# Nanobody mutations at the interface with a DUF1488 domain-containing protein

Target, a DUF1488 domain-containing protein from Pseudomonadota (possibly a single domain of it): MMAGTKLLLETLRLADGGRVVCEVSAPDGSRAVSVIEASFFEEFIGGPKAEMTPQRQSRIVRENMGYLESEAERLWRQGARELVIR

Starting nanobody (VHH): QVQLQESGGGLVQPGGSLRLSCTASESLSSFAVVGWYRQISGKERELVARIFIRFGTADYSDSVKGRFTITRDNTKNTVYLQMNSLKRGDTAVYYCNARLRGSSPGSFIWGQGTQVTVSS

Folding the sequences together gives this model.
Amino acid sequence: MMAGTKLLLETLRLADGGRVVCEVSAPDGSRAVSVIEASFFEEFIGGPKAEMTPQRQSRIVRENMGYLESEAERLWRQGARELVIR
Amino acid sequence: QVQLQESGGGLVQPGGSLRLSCTASESLSSFAVVGWYRQISGKERELVARIFIRFGTADYSDSVKGRFTITRDNTKNTVYLQMNSLKRGDTAVYYCNARLRGSSPGSFIWGQGTQVTVSS
């Protein structure tokens, strides 16, 4: 078993529908794709005037790497190879 | 309809402490975020502190960091604001607000407010 799942932040990009795509290094050393759904980011809308900008999405990913890596690893170990995080 | 009820406001001397409570009419797990705002007389309502319920993380305005703490009690559907080292500039009406999970981003529910007065 290789080291745990890691988000490869240099691969982070926007996708349609308010999603963010970011590759991960899976436990076996292979690469997989994580898709972080808009509903995940909606949990971080904290005020009436808040906007969910690409810059905010990137920051949210960086600030929550531990959670996202843990979720990606859970999905990988359950057999998923496109890792959809909600 | 979901309701928020604030309590715990009052008169306190500078350097003193108060704890505000915001009790929701339903489970805290229904909310994405619960927050405290304040309106200092003659000014716009401003963020004080908020907690993102799913992740348990909190944000604070710079003016209250280190002095105020937001916490929750899920069994009582209540969010608290512990206010320590109070200053005259903390005098305001304090409002609780919240947004339901899955609702529109601008769709916030507000309480009626509770007065906090810091005076010698």

The site on the target combines a helical face with an adjoining loop. The helices present aromatic Phe40, Phe44 and Tyr67, acidic Glu42 and Glu43, and Arg56, Arg59 and Asn64. The loop runs through Ile45, Gly46, Gly47 and Pro48, and the terminal Arg86 also borders the site. Numbering is sequential along each chain and follows no antibody scheme.

All structures and outcomes are computed, and none has been checked by experiment. Each design is made from and compared with the current lead, initially the starting nanobody.

## The glycine-rich loop and its surroundings

Design 1 carries A32G+F108L. Binder Ala32 in CDR1 only grazes target Glu43, while Phe108 in CDR3 lies against target Gly46, Gly47 and Pro48. Predicted affinity falls. No reliable binding mode emerges, so the new contacts are unknown. Leucine may cover the glycine backbone less well than a flat ring, and the added glycine may loosen CDR1.

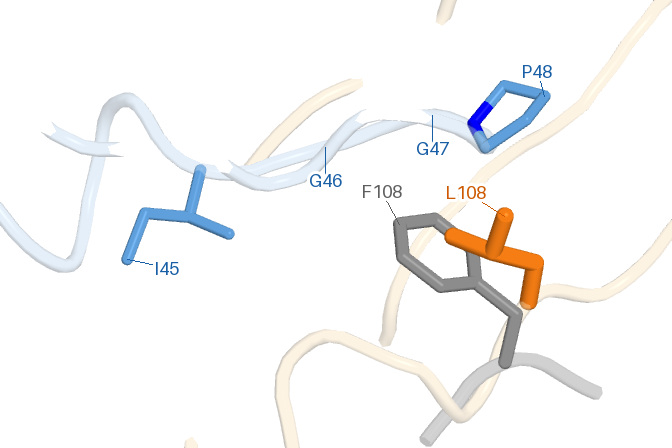
F108L beside target Ile45 to Pro48, with the old side chain in gray, the new one in orange and target residues in blue. In every panel, a dashed line is a polar contact in that particular model; the description keeps to bonds found in a majority of the models.

Design 2, A32N+F108A, alters the same binder residues, at the edge of target Glu43 and over the loop. It is expected to be a much weaker binder and cannot be placed with confidence. Alanine would leave most of the ring's space empty, a plausible cause, although the asparagine may contribute.

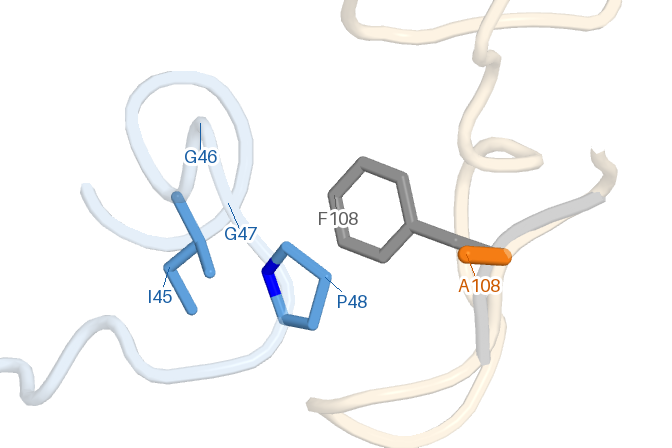
F108A, superimposed on the earlier design's pose, with target Ile45 to Pro48.

In design 3, R50L+F55V+R101F replaces binder Arg50, which hydrogen-bonds to the target Gly46 backbone; Phe55, which meets target Phe40, Glu43, Phe44 and Tyr67; and Arg101, which forms a salt bridge with Glu43. The set is predicted to be tolerated, with about the same binding, and is not kept. Binder Leu50 contacts Gly46, Phe101 rests on Glu43, and Val55 retains the aromatic partners and reaches target Asn64. Binder Arg54 now forms a salt bridge with Glu43, which may compensate for the one removed.

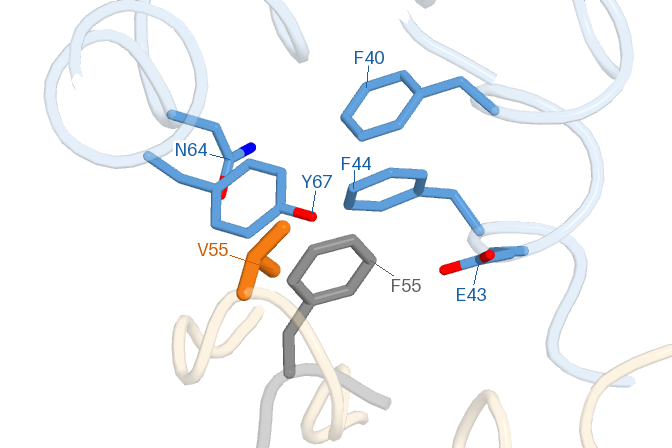
F55V among target Phe40, Glu43, Phe44, Asn64 and Tyr67.

Design 4 is V33T+R50P. Binder Val33 in CDR1 and Arg50 in CDR2 both touch target Gly46, the arginine also bonding to its backbone. Predicted affinity rises, and this becomes the current lead. Both new residues contact Gly46, and Thr33 hydrogen-bonds to the target Ile45 backbone, a bond that binder Arg99 gives up. Framework Tyr37 of the binder gains target Gly47 and Pro48, and binder Asp59 pairs with target Arg59. Threonine adds a hydroxyl to a valine-like shape, and the compact proline may let the loop settle nearer the framework.

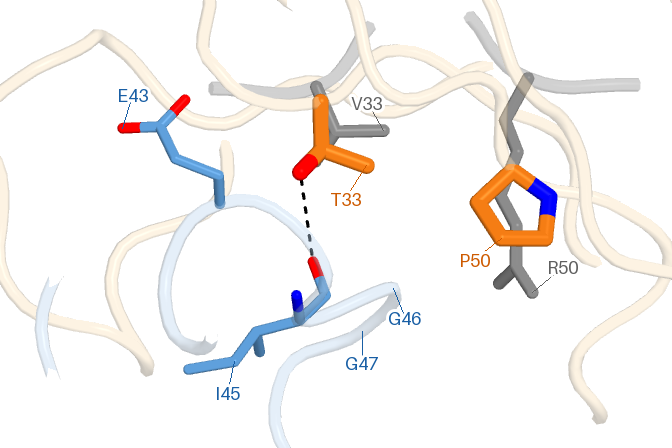
V33T+R50P with target Glu43, Ile45, Gly46 and Gly47.

## CDR2 and the helical face

Design 5, F52Y+F108Y, adds hydroxyls to binder Phe52, which lies on target Phe44 and Gly46, and to Phe108, which covers the loop. Predicted binding is essentially unchanged, and the current lead stays. Tyr52 keeps Phe44 and hydrogen-bonds to target Arg56, while Tyr108 keeps target Gly47 and Pro48. Losses may offset the new bond: both rings leave Gly46, and binder Pro105 and Trp110 lose their loop contacts.

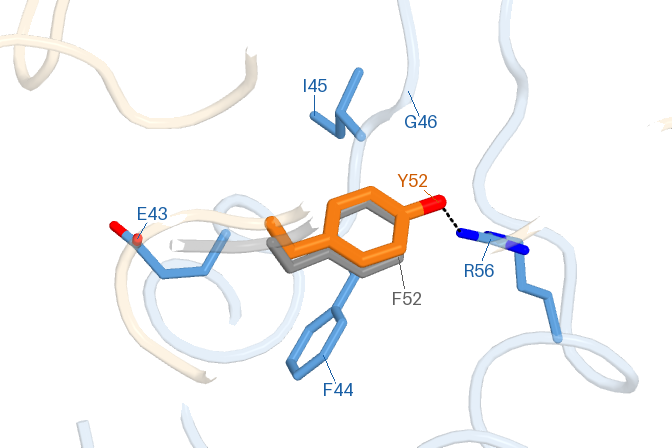
F52Y with target Glu43 to Gly46 and Arg56.

Design 6 introduces R54N+F55M. Binder Arg54 leans on target Glu43 and hydrogen-bonds to target Tyr67 and the Arg86 backbone, while Phe55 occupies the aromatic patch. The pair is computed to be strongly unfavorable, with no dependable model of the complex. Asparagine is probably too short to span the arginine's partners, although the effect of methionine cannot be separated.

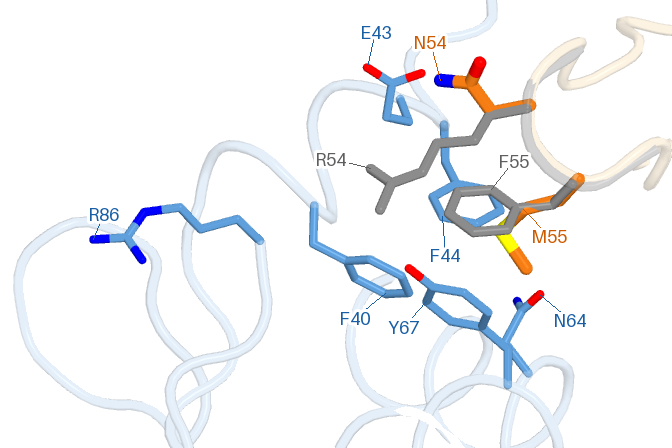
R54N+F55M, overlaid on the earlier design's pose, with target Phe40, Glu43, Phe44, Tyr67 and Arg86.

In design 7, T33V+T57I changes binder Thr33, bonded to the target Ile45 backbone, and Thr57, in marginal contact with target Phe44 and Asn64. Predicted binding is weaker. Val33 only skims the loop, and Ile57 scarcely reaches Asn64. Binder Arg99 regains its Ile45 bond, but Tyr37 loses target Pro48, Pro50 loses target Gly46, and Asp59 loses a salt bridge with target Arg56. The Thr33 hydroxyl may help to seat the loop.

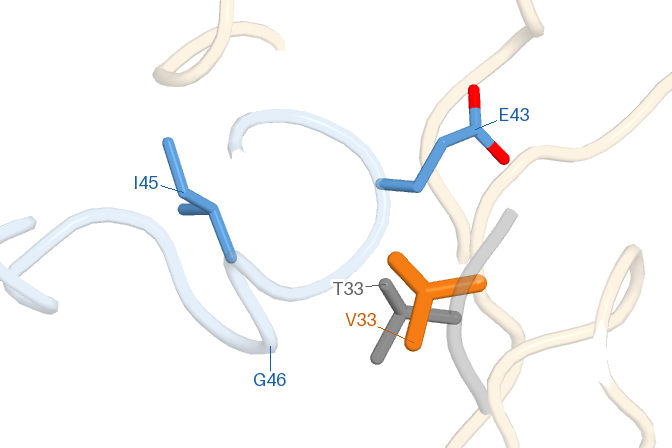
T33V with target Glu43, Ile45 and Gly46.

Design 8, F52V+F55M+T57S, replaces the CDR2 rings that meet target Phe44, along with the threonine at its margin. Predicted affinity falls, and the nanobody shifts on the target. Val52 contacts target Glu43 and Phe44, Met55 stays on the aromatic patch, and Ser57 touches Phe44 and bonds to target Asn64. Binder Thr33 moves its backbone bond from target Ile45 to Glu43, and both it and Pro50 leave target Gly46. The new contacts apparently fail to repay this rearrangement.

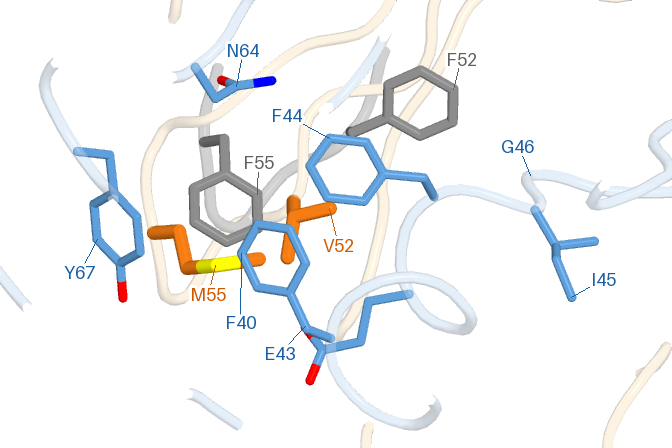
F52V+F55M with target Phe40, Glu43 to Gly46, Asn64 and Tyr67.

Design 9 combines F52Y+F55W+D59R. The binder's rings adjoin target Phe44, and its Asp59 forms salt bridges with target Arg56 and Arg59. The combination is predicted to be severely damaging, and no clear orientation is found. Since Tyr52 is tolerated in design 5, likelier causes are charge repulsion from the new arginine or crowding by tryptophan.

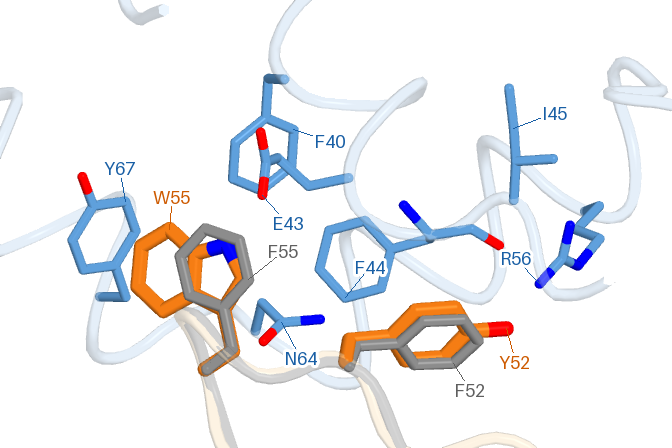
F52Y+F55W, placed on the earlier design's pose, with target Phe40, Phe44, Arg56 and Tyr67.

In design 10, T33R+F55L+G106S affects binder Thr33 against target Ile45 and Gly46, Phe55 on the aromatic patch, and Gly106 at the fringe of target Pro48. Predicted affinity falls sharply. The complex is too uncertain to assign contacts, but a long arginine may not fit where threonine closely approaches the target backbone.

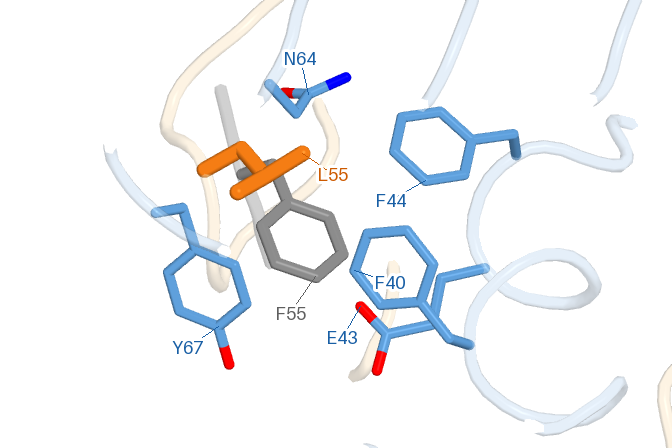
F55L among target Phe40, Glu43, Phe44, Asn64 and Tyr67.

## The acidic edge and neighboring contacts

Design 11 carries R99G+R101K in CDR3, where Arg99 bonds to the target Glu42 backbone and Arg101 pairs with target Glu43. It is expected to be a far weaker binder and has no well-defined binding mode. Lysine keeps the charge and design 3 tolerates losing Arg101, so the glycine is the stronger suspect, since it removes a bonding side chain and adds flexibility.

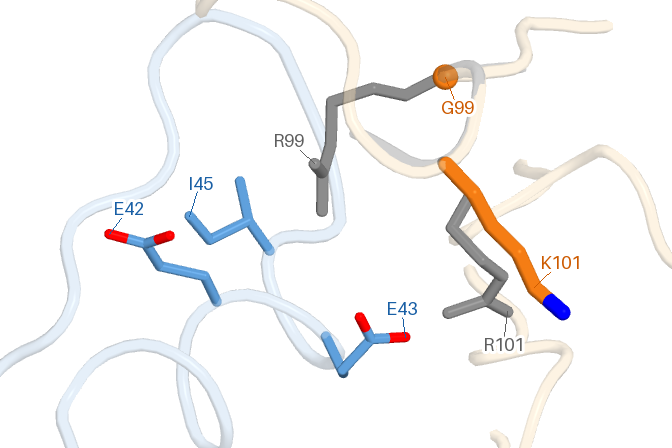
R99G+R101K, superimposed on the earlier design's pose, with target Glu42, Glu43 and Ile45.

Design 12, T33V+P105S, changes binder residues that meet target Ile45, the threonine by a backbone hydrogen bond and the proline by packing. The change is computed to be unfavorable. Ser105 still contacts Ile45 and binder Arg99 recovers its bond there, but Val33 hardly engages the loop. The parallel with design 7 suggests that the hydroxyl matters, although neither design tests it alone.

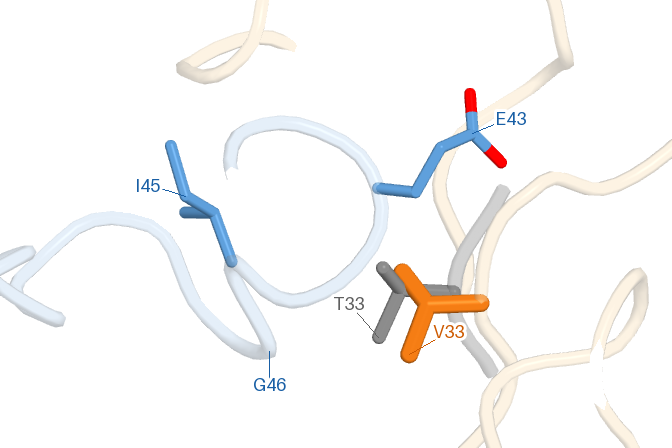
T33V beside target Glu43, Ile45 and Gly46.

Design 13 is F52K+R101N, replacing the binder ring on target Phe44 and Gly46 and the arginine paired with target Glu43. Predicted binding is much weaker, and the new side chains cannot be located reliably. Placing a charge against a nonpolar surface is probably costly, and the loss of the salt bridge may add to this.

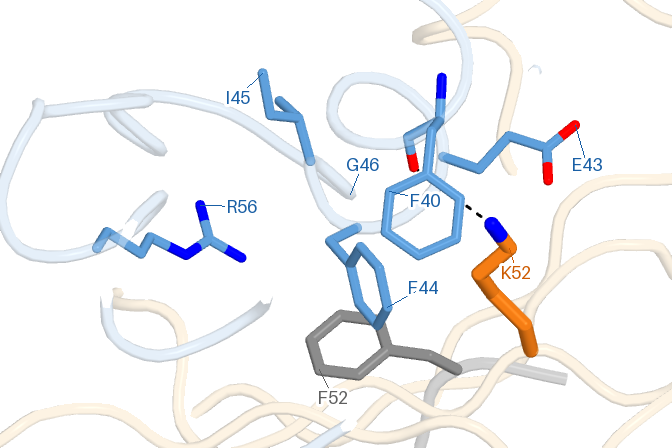
F52K with target Phe40, Glu43 to Gly46 and Arg56.

In design 14, R54L+F108I replaces binder Arg54, which links target Glu43, Tyr67 and Arg86, and Phe108 over target Gly46 to Pro48. These mutations are predicted to be highly damaging, leaving no trustworthy complex. Leucine cannot supply the arginine's hydrogen bonds, and branched isoleucine may sit poorly on the loop. Either could account for the result.

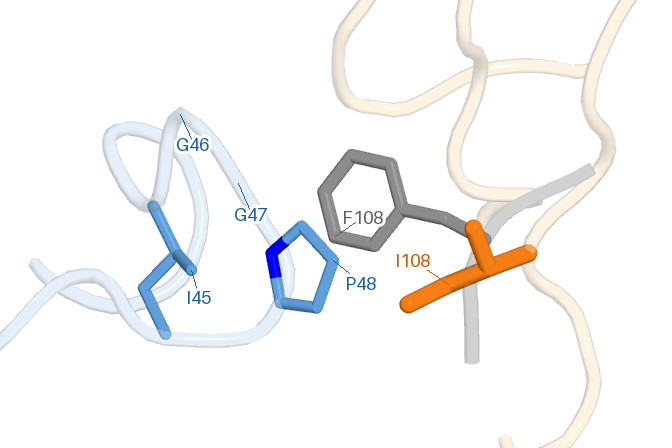
F108I, overlaid on the earlier design's pose, with target Ile45 to Pro48.

Design 15, F52I+R54L+D59N, alters the CDR2 ring on target Phe44, the arginine bonded to target Tyr67 and Arg86, and the aspartate paired with target Arg56 and Arg59. Predicted affinity falls steeply, and the nanobody's placement is unresolved. Removing charges that complement opposite charges on the target probably deprives CDR2 of its polar anchors.

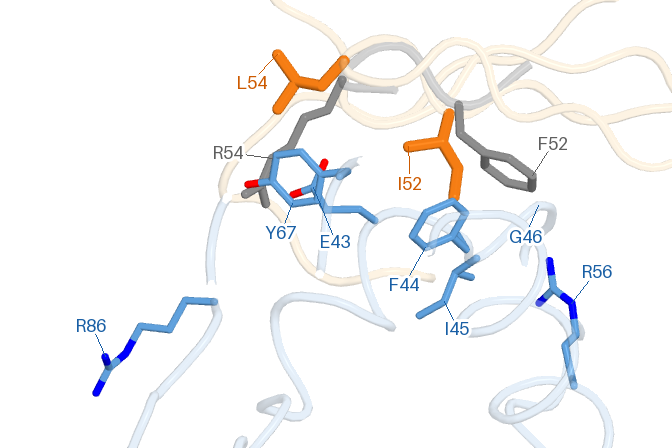
F52I+R54L, placed on the earlier design's pose, with target Glu43, Phe44, Arg56, Tyr67 and Arg86.

## CDR3 and its neighbors along the target loop

Design 16 introduces N97L+F108Y. Binder Asn97 only brushes target Pro48, while Phe108 covers target Gly46 to Pro48. The pair is predicted to be advantageous and is carried forward. Leu97 packs against Pro48, and Tyr108 hydrogen-bonds to the Gly47 backbone while resting on Gly47 and Pro48. Binder Arg99 regains its bond to target Ile45, whereas Phe52 leaves Gly46 and Pro105 leaves Ile45. Because design 5 contains Tyr108 without a net gain, the benefit may depend on nonpolar leucine meeting the proline ring.

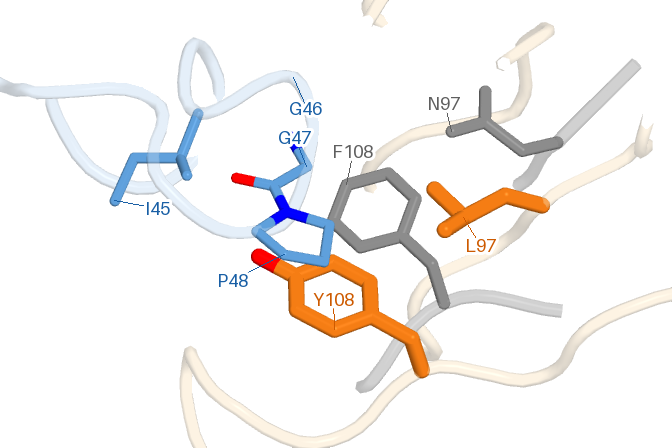
N97L+F108Y with target Ile45 to Pro48.

In design 17, A32S+P105G+S107E changes binder Ala32, barely in reach of target Glu43, and Pro105 and Ser107, which have no persistent target contact in the current lead. Predicted binding is stronger, and this design takes over as the current lead. Ser32 contacts Glu43, Gly105 and Glu107 find no steady partner, and binder Arg99 trades its bond to target Ile45 for packing. These small differences do not clearly explain the gain.

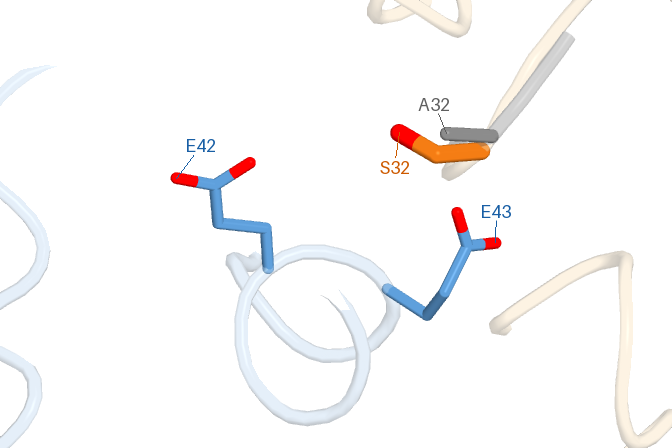
A32S with target Glu42 and Glu43.

Design 18, F55R+D59H+Y108F, replaces binder Phe55 on the aromatic patch, Asp59 opposite target Arg56 and Arg59, and Tyr108, bonded to target Gly47. It is computed to be very unfavorable and yields no convincing arrangement. Possible causes are a charge on the nonpolar patch, weakened ion pairing and the missing hydroxyl.

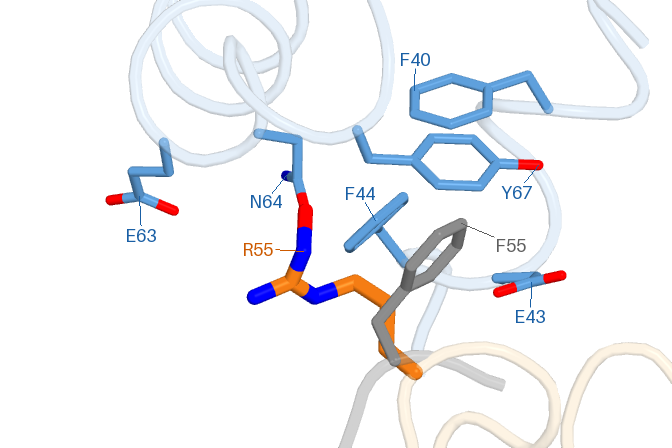
F55R among target Phe40, Glu43, Phe44, Glu63, Asn64 and Tyr67.

Design 19 carries T33I+R99Y+Y108F, at binder residues that hydrogen-bond to the backbones of target Ile45, Glu42 and Gly47, respectively. Predicted affinity falls greatly. Ile33 and Phe108 still touch the loop but lack those bonds, and Tyr99 has no stable contact. Binder Tyr37 gains a bond to the target Gly46 backbone but leaves Pro48, while binder Pro50 loses Gly46 and Asp59 loses target Arg56. Nonpolar packing seems a poor substitute for these hydrogen bonds.

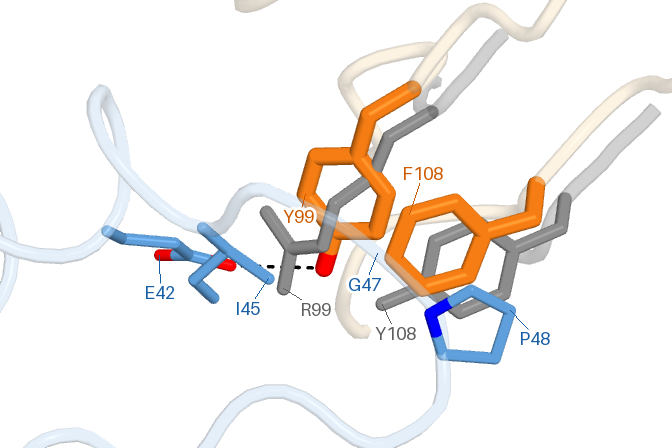
R99Y+Y108F with target Glu42, Ile45, Gly47 and Pro48.

## The whole interface

The best design overall is design 17, which carries A32S+V33T+R50P+N97L+P105G+S107E+F108Y. It is expected to be a much stronger binder than the starting nanobody, and its interface is modelled with moderate confidence.

Final sequence: QVQLQESGGGLVQPGGSLRLSCTASESLSSFSTVGWYRQISGKERELVAPIFIRFGTADYSDSVKGRFTITRDNTKNTVYLQMNSLKRGDTAVYYCLARLRGSSGGEYIWGQGTQVTVSS

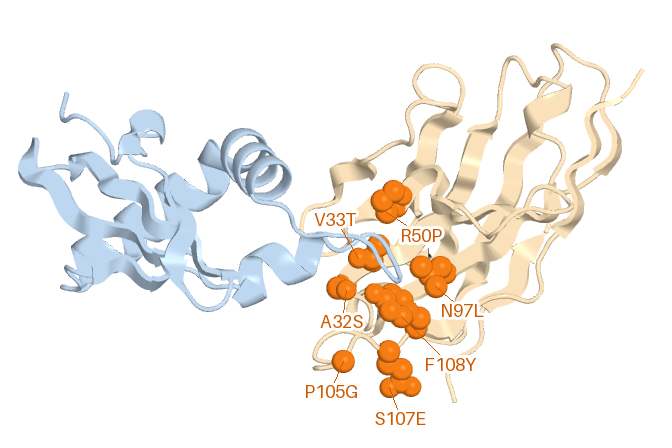
The final complex, with the target in pale blue, the binder in pale orange and side chains that differ from the start as orange spheres.

## What the target wants from a binder

Along the target's Ile45 to Pro48 loop, the predictions favor hydrogen bonds to backbone combined with close packing. Binder Thr33, Tyr37 and Tyr108 supply the bonds, Leu47 and Pro50 meet target Gly46, and Leu97 and Trp110 meet target Pro48.

On the helical face, they favor aromatic rings at binder positions 52 and 55, although valine at 55 is tolerated in one combination. Complementary polar groups surround these rings: binder Arg54 reaches target Glu43, Tyr67 and Arg86, Arg99 bonds to the target Glu42 backbone, and Asp59 pairs with target Arg56 and Arg59. Binder Ser32 and Arg101 also meet Glu43, although the arginine appears replaceable.

Because mutations always come in groups, individual preferences remain inferences. With that limit, the predictions argue against losing the ring at binder position 108, replacing Arg54, Asp59 or Arg99, placing a positive charge at 52 or 55, and exchanging Thr33 for a nonpolar or bulky side chain.